The binder covers a largely helical surface of an HPF/RaiA family ribosome-associated protein from Acidovorax, where many arginines lie among hydrophobic side chains. It is a 67-residue minibinder that meets this surface with its second and third helices.

Target sequence: MQILFKSRHPEAALMRDTVERRVRFALRRLNALVPRADVQLADVNGPRGGLDKRCQIALRTDGAGEVVVSSVAGDWRTALDEALARAVRHVLKVWRRATVARRGRHRPLALQG

Starting binder sequence: SDEVLDRMVRILARELGLSEEDLATARSIVRSELSEAGAPESPAEFEILKELAEFDIEKALARKRAQ

In silico complex, binder last:
């Protein structure tokens, strides 16, 4: 799995190693499904009340298209972890749809195995 | 001590519609994920571990059905 990290914010850039470890851990069961993950941290003008750290994760999936998620939180770690949870859920949803579509295209005569 | 394990298995059994005979498989898989990762320290970590366990459970049950 290839993990690319981008940030223009100096504080967020210090999290490169943490981001790579967290992403690799969260996606460890999905390695075959997700050859590439692009992670971006940004400070955005969010709602008043301190929700101004955004994490965007773009996952390239093998044959099922791209999954893009984001989350906004009051700190970088929370934004990262929430975006990762969404990313994992979306990849599994895409995988399940692709699996169902393949079975639905051919009524499997192989069921008689 | 097994409170997180029991909660995660209960949620997954409901979400996947697991039969009684499949609960032992699901519990074993969740226990393995929690042992590897440690107890989740946040709701987001709980969700990540739950999704990974769900993936493993679905694979295990599909393999069992194919035999």
């Amino acid at each position: 799995m290839q993990i690319l990290f981008k940030s223009r914010h100096p504080e967020a850039a210090l999290m490169r190693d943490t981001v790579e470890r967290r992403v690799r851990f969260a996606l460890r069961r999905l390695n075959a499904l997700v050859p590439r993950a692009d992670v971006q941290l940004a400070d955005v003008n969010g709602p008043r009340g301190g929700l101004d750290k955004r994490c965007q994760i773009a996952l390239r999936t093998d044959g099922a298209g791209e999954v893009v998620v984001s989350s906004v939180a009051g700190d970088w770690r929370t934004a990262l972890d929430e975006a990762l949870a969404r990313a994992v859920r979306h990849v599994l949803k895409v995988w399940r749809r692709a699996t169902v579509a393949r079975r639905g295209r051919h009524r499997p005569l192989a069921l008689q195995g | 001590s097994d409170e997180v394990l029991d909660r995660m298995v209960r949620i997954l059994a409901r979400e996947l519609g697991l039969s009684e005979e499949d609960l032992a498989t699901a519990r074993s898989i969740v226990r393995s994920e929690l042992s590897e990762a440690g107890a989740p320290e946040s709701p987001a970590e709980f969700e990540i571990l739950k999704e990974l366990a769900e993936f493993d459970i679905e694979k295990a049950l599909a393999r069992k059905r194919a035999q």

Every structure and binding effect described here is predicted by computation, not measured. Each trial makes one substitution in the baseline, the highest-ranked design so far, and is compared with it.

## Trial 1: E47K

What does reversing a charge on helix 3 with E47K do?

Prediction: The ranking hardly moves. Glu47 forms a salt bridge with the target's Arg89, whereas lysine only grazes Glu82 and Ala85. That bridge appears dispensable, and the baseline keeps Glu47.

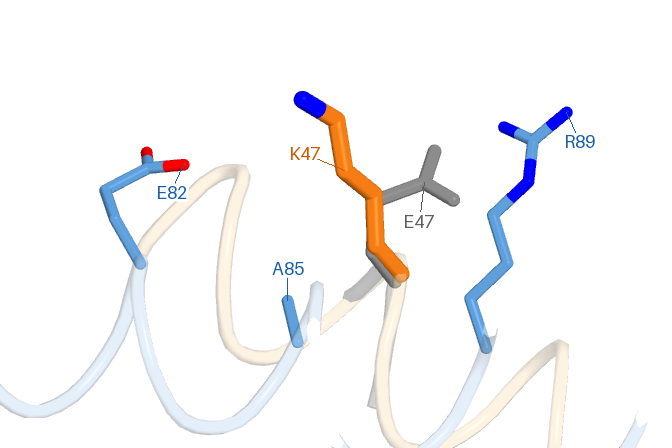
E47K with the target's Glu82, Ala85 and Arg89; in close-ups the old side chain is gray, the new one orange and target residues blue. The close-ups each come from a single predicted structure, whose polar contacts are dashed; the text goes by what most predictions agree on, which may be fewer bonds.

## Trial 2: I48A

How does the design respond when I48A shortens the next side chain?

Prediction: It ranks lower. Ile48 nestles against the target's Ala26, Leu84 and Ala85, and the alanine variant has no reliably modelled binding position. A methyl group probably cannot fill this hydrophobic patch. Ile48 stays.

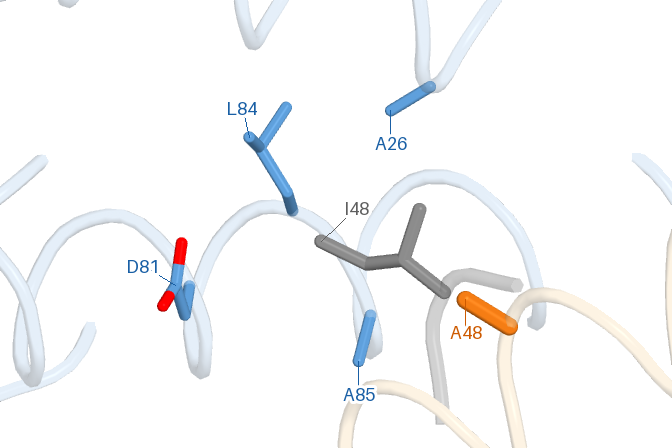
I48A with the target's Ala26, Asp81, Leu84 and Ala85.

## Trial 3: L52S

One helical turn along, what comes of L52S?

Prediction: Serine ranks lower than leucine. Leu52 rests against the target's Arg29, whose long carbon stem can serve as a nonpolar surface. Small, polar serine likely gives up that packing, though the variant's placement is too uncertain to confirm it. Leu52 remains.

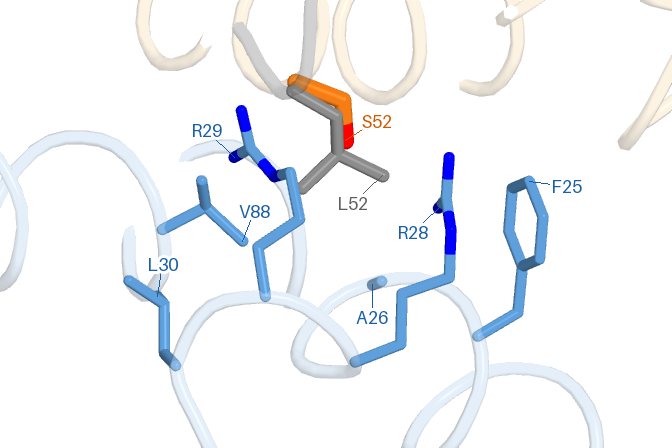
L52S with nearby target residues, including Ala26, Arg29 and Leu30.

## Trial 4: E58K

What happens when E58K reverses a charge farther along helix 3?

Prediction: The design ranks lower. Glu58 pairs with the target's Arg96, and with lysine no dependable complex emerges. Replacing attraction with repulsion is a plausible cause, and the baseline is unchanged.

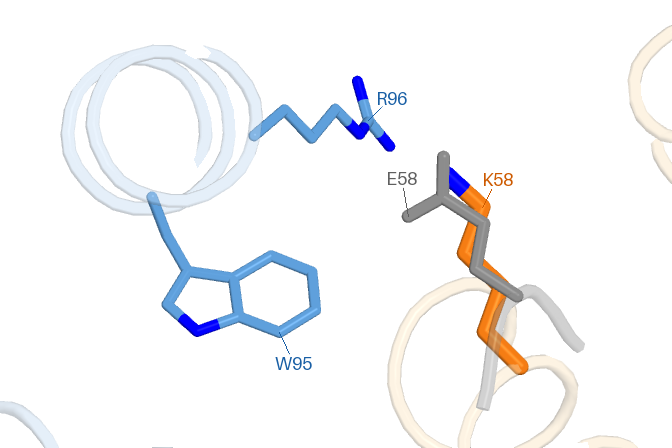
E58K with the target's Trp95 and Arg96.

## Trial 5: E58D

And what about a shorter acid there, E58D?

Prediction: This one ranks about level with the baseline. Aspartate preserves the salt bridge to the target's Arg96, while the binder's Leu52 picks up a contact with Ala26. Charge seems to matter more than length at position 58. Glu58 is retained.

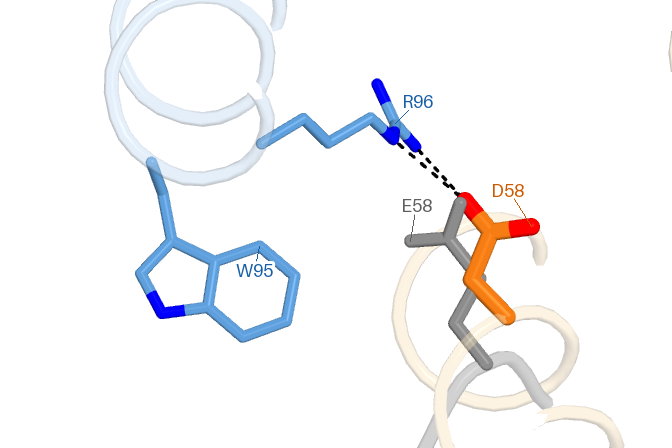
E58D with the target's Trp95 and Arg96.

## Trial 6: E45N

What follows when E45N puts a neutral amide near the start of helix 3?

Prediction: The variant ranks higher and becomes the baseline. Glu45 lies against the target's Arg22 and forms salt bridges with it and Arg77, but also sits close to the negatively charged Asp81. Asparagine hydrogen-bonds to Arg22 without that repulsion, which may outweigh the lost bridges. Elsewhere, the binder's Glu58 settles against Arg96.

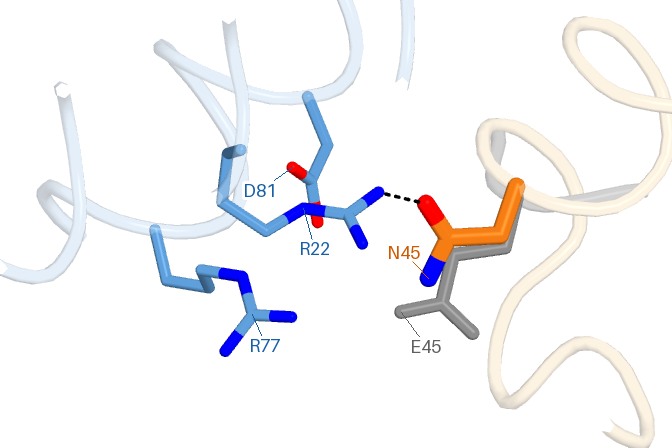
E45N with the target's Arg22, Arg77 and Asp81.

## Trial 7: L52N

How does L52N, an amide in place of leucine, fare on this baseline?

Prediction: It ranks lower. Leucine's contact with the target's Arg29 gives way to a complex that cannot be modelled with confidence. As with serine, the design at this stage seems to need nonpolar packing here, so Leu52 stays.

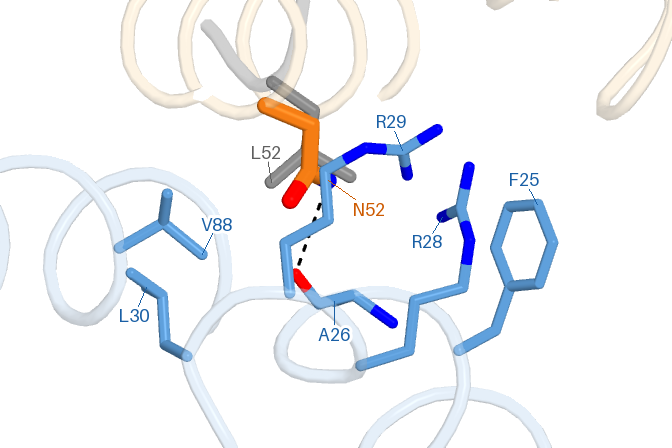
L52N with nearby target residues, including Ala26, Arg29 and Leu30.

## Trial 8: D56M

What is the effect of D56M, which exchanges a helix 3 acid for a flexible, nonpolar side chain?

Prediction: The design ranks far higher, and Met56 joins the baseline. Asp56 makes a salt bridge with the target's Arg29; methionine lies against that arginine instead, and the binder's Leu52 gains contact with Arg28. Exposed salt bridges compete with water, so covering the arginine's stem may be worth more than pairing with its charge.

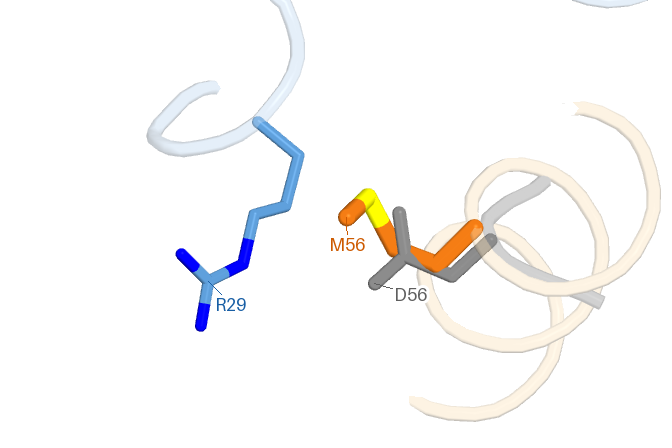
D56M with the target's Arg29.

## Trial 9: L52N

With Met56 in place, what does L52N do?

Prediction: This time the ranking is essentially unchanged. Leucine touches the target's Arg28, Arg29 and Leu30, while asparagine stays against Arg29 and hydrogen-bonds to the backbone of Ala26 and Arg29. The binder's Glu33 also gains packing with Arg29, and Glu54 with Leu92.

Only Met56 separates this from trial 7, so it may steady the interface enough for asparagine to find polar partners. The baseline keeps Leu52.

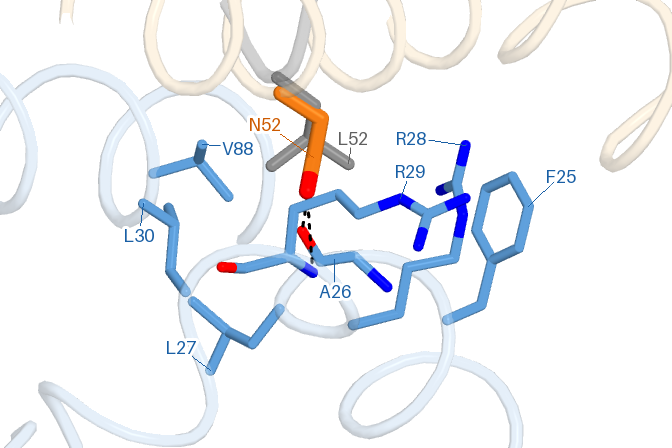
L52N with nearby target residues, including Ala26, Arg28, Arg29 and Leu30.

## Trial 10: F55L

What happens when F55L replaces an aromatic ring on helix 3?

Prediction: Leucine ranks lower. Phe55 spans the target's Arg29, Leu30, Leu33, Leu92 and Trp95, whereas leucine reaches only Leu92 and Trp95. The broad ring apparently links the two sides of this patch, and it is kept.

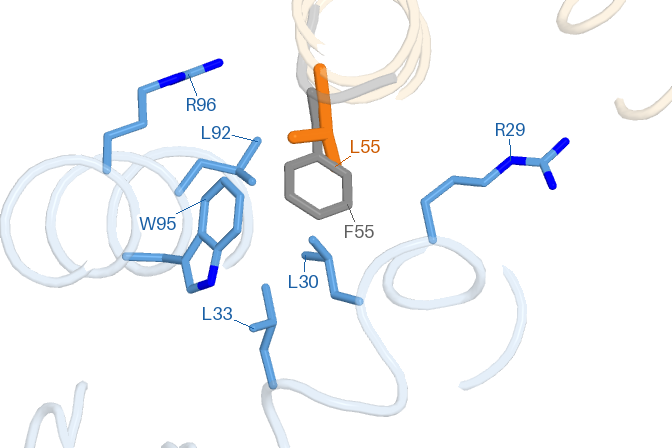
F55L with nearby target residues, including Arg29, Leu30, Leu33, Leu92 and Trp95.

## Trial 11: L49Y

How does adding a ring to helix 3 with L49Y play out?

Prediction: The two designs rank about equally. Leu49 sits against the target's Phe25, which tyrosine merely brushes. The binder also loses Asn45's hydrogen bond to Arg22 and Leu52's contact with Arg28. The contacts do not explain why these losses go unpenalized. Leu49 stays.

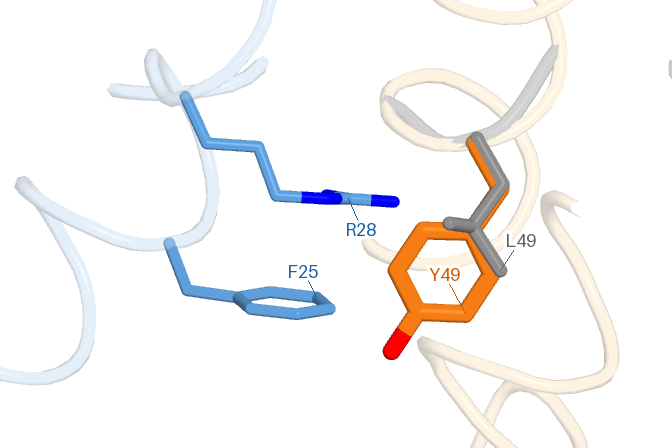
L49Y with the target's Phe25 and Arg28.

## Trial 12: N45E

What does restoring the original glutamate with N45E do?

Prediction: The reversal ranks lower, so Asn45 remains. Its hydrogen bond to the target's Arg22 is replaced by packing with Arg22 and salt bridges to Arg22 and Arg77, and the like charge near Asp81 returns. Since trial 11 loses that hydrogen bond at no clear cost, avoiding repulsion looks the likelier advantage of asparagine.

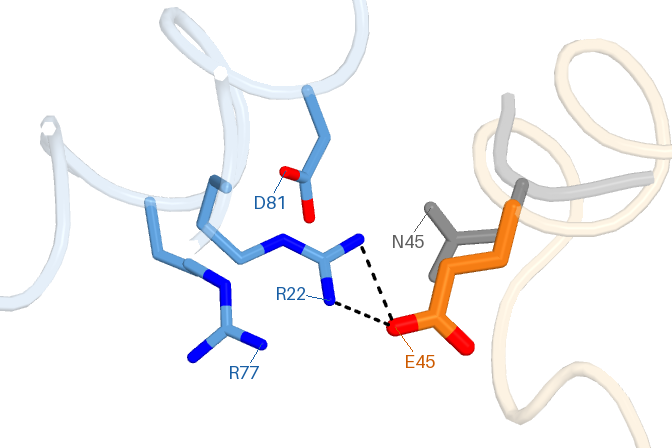
N45E with the target's Arg22, Arg77 and Asp81.

## Trial 13: E51Y

What comes of E51Y, an aromatic side chain midway along helix 3?

Prediction: Tyrosine ranks higher and is carried forward. In the baseline, Glu51 leans on the target's Val88 and Arg89 and pairs with Arg96. Tyrosine gives up the salt bridge but extends the packing to Leu92, while the binder's Leu52 gains contact with Ala26, and Glu54 with Leu92. A ring probably covers this nonpolar stretch better than an acid does.

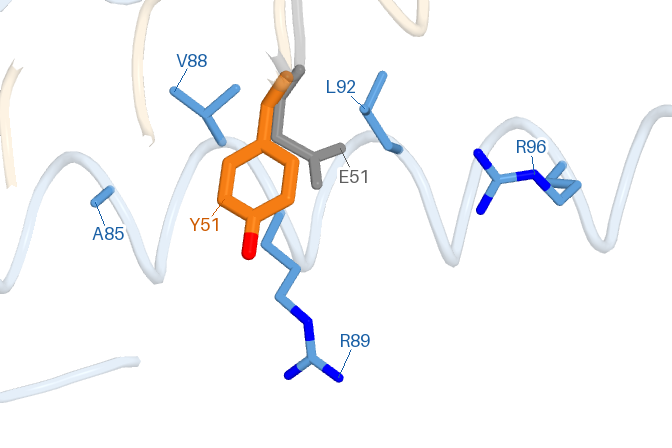
E51Y with nearby target residues, including Val88, Arg89, Leu92 and Arg96.

## Trial 14: E36S

Over on helix 2, how does E36S fare?

Prediction: There is no clear change in rank. Glu36 forms salt bridges with the target's Arg28 and Arg29, which serine scarcely reaches. The binder's Glu33 pairs with the same arginines and may make up for the loss. Glu36 is retained.

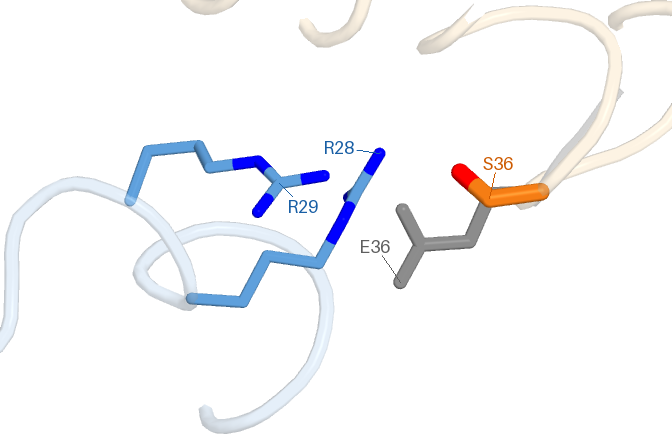
E36S with the target's Arg28 and Arg29.

## Trial 15: A44K

What happens when A44K places a long, positive side chain early in helix 3?

Prediction: The variant ranks lower. Like alanine, lysine touches the target's Asp81 and Glu82, but it forms no salt bridge with these acids, and the binder's Ile48 loses contact with Leu84. The added bulk may disturb the neighboring hydrophobic fit. Ala44 stays.

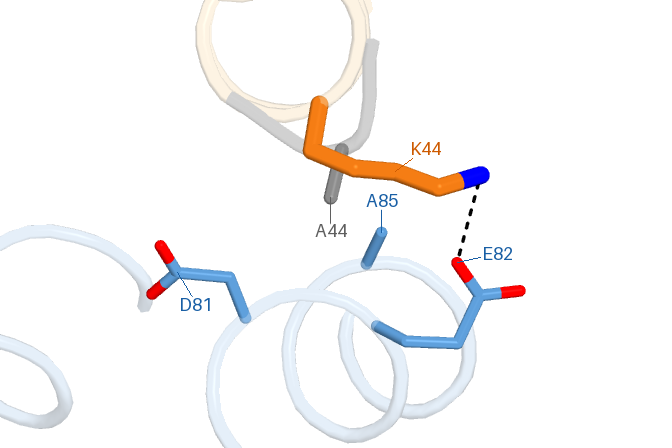
A44K with the target's Asp81, Glu82 and Ala85.

## Trial 16: A62K

What does A62K do toward the far end of helix 3?

Prediction: It ranks much like the baseline. Ala62 only skims the target's Arg103; lysine rests against Thr99, while the binder's Leu52 loses contact with Ala26. This position at the rim appears tolerant, and Ala62 is kept.

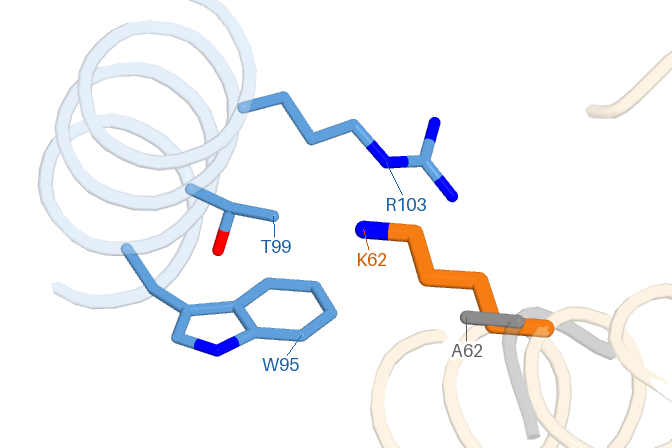
A62K with the target's Trp95, Thr99 and Arg103.

## The final design

The best design overall is E45N+E51Y+D56M. It ranks far higher than the start, and its interface is predicted with confidence.

Final binder sequence: SDEVLDRMVRILARELGLSEEDLATARSIVRSELSEAGAPESPANFEILKYLAEFMIEKALARKRAQ

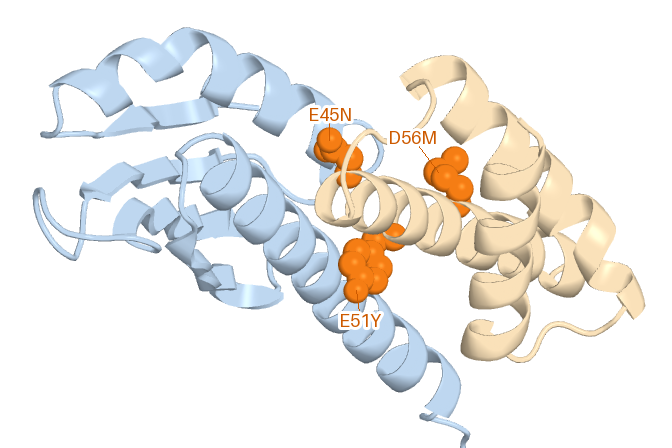
The whole final complex, with the target pale blue, the binder pale orange and side chains that differ from the start as orange spheres.

## What this target wants

The predictions favor a hydrophobic stripe along the binder's third helix. Ile48 fills the patch at the target's Ala26, Leu84 and Ala85, Tyr51 covers Val88, Arg89 and Leu92, and Phe55 reaches from Leu30 to Trp95. Leu52 and Met56 lie against Arg29, with methionine giving the largest predicted gain. Smaller side chains at 48 and 55 are best avoided, and asparagine at 52 is tolerated only once Met56 is present.

Charge helps selectively, despite the target's many arginines. The predictions favor an acid at binder position 58, facing Arg96, a neutral amide at 45, near Asp81, and a small residue at 44. They disfavor lysine at 44 or 58 and glutamate at 45. The salt bridges from binder positions 36 and 47 each appear optional, and at 51 and 56 packing is preferred to charge pairing.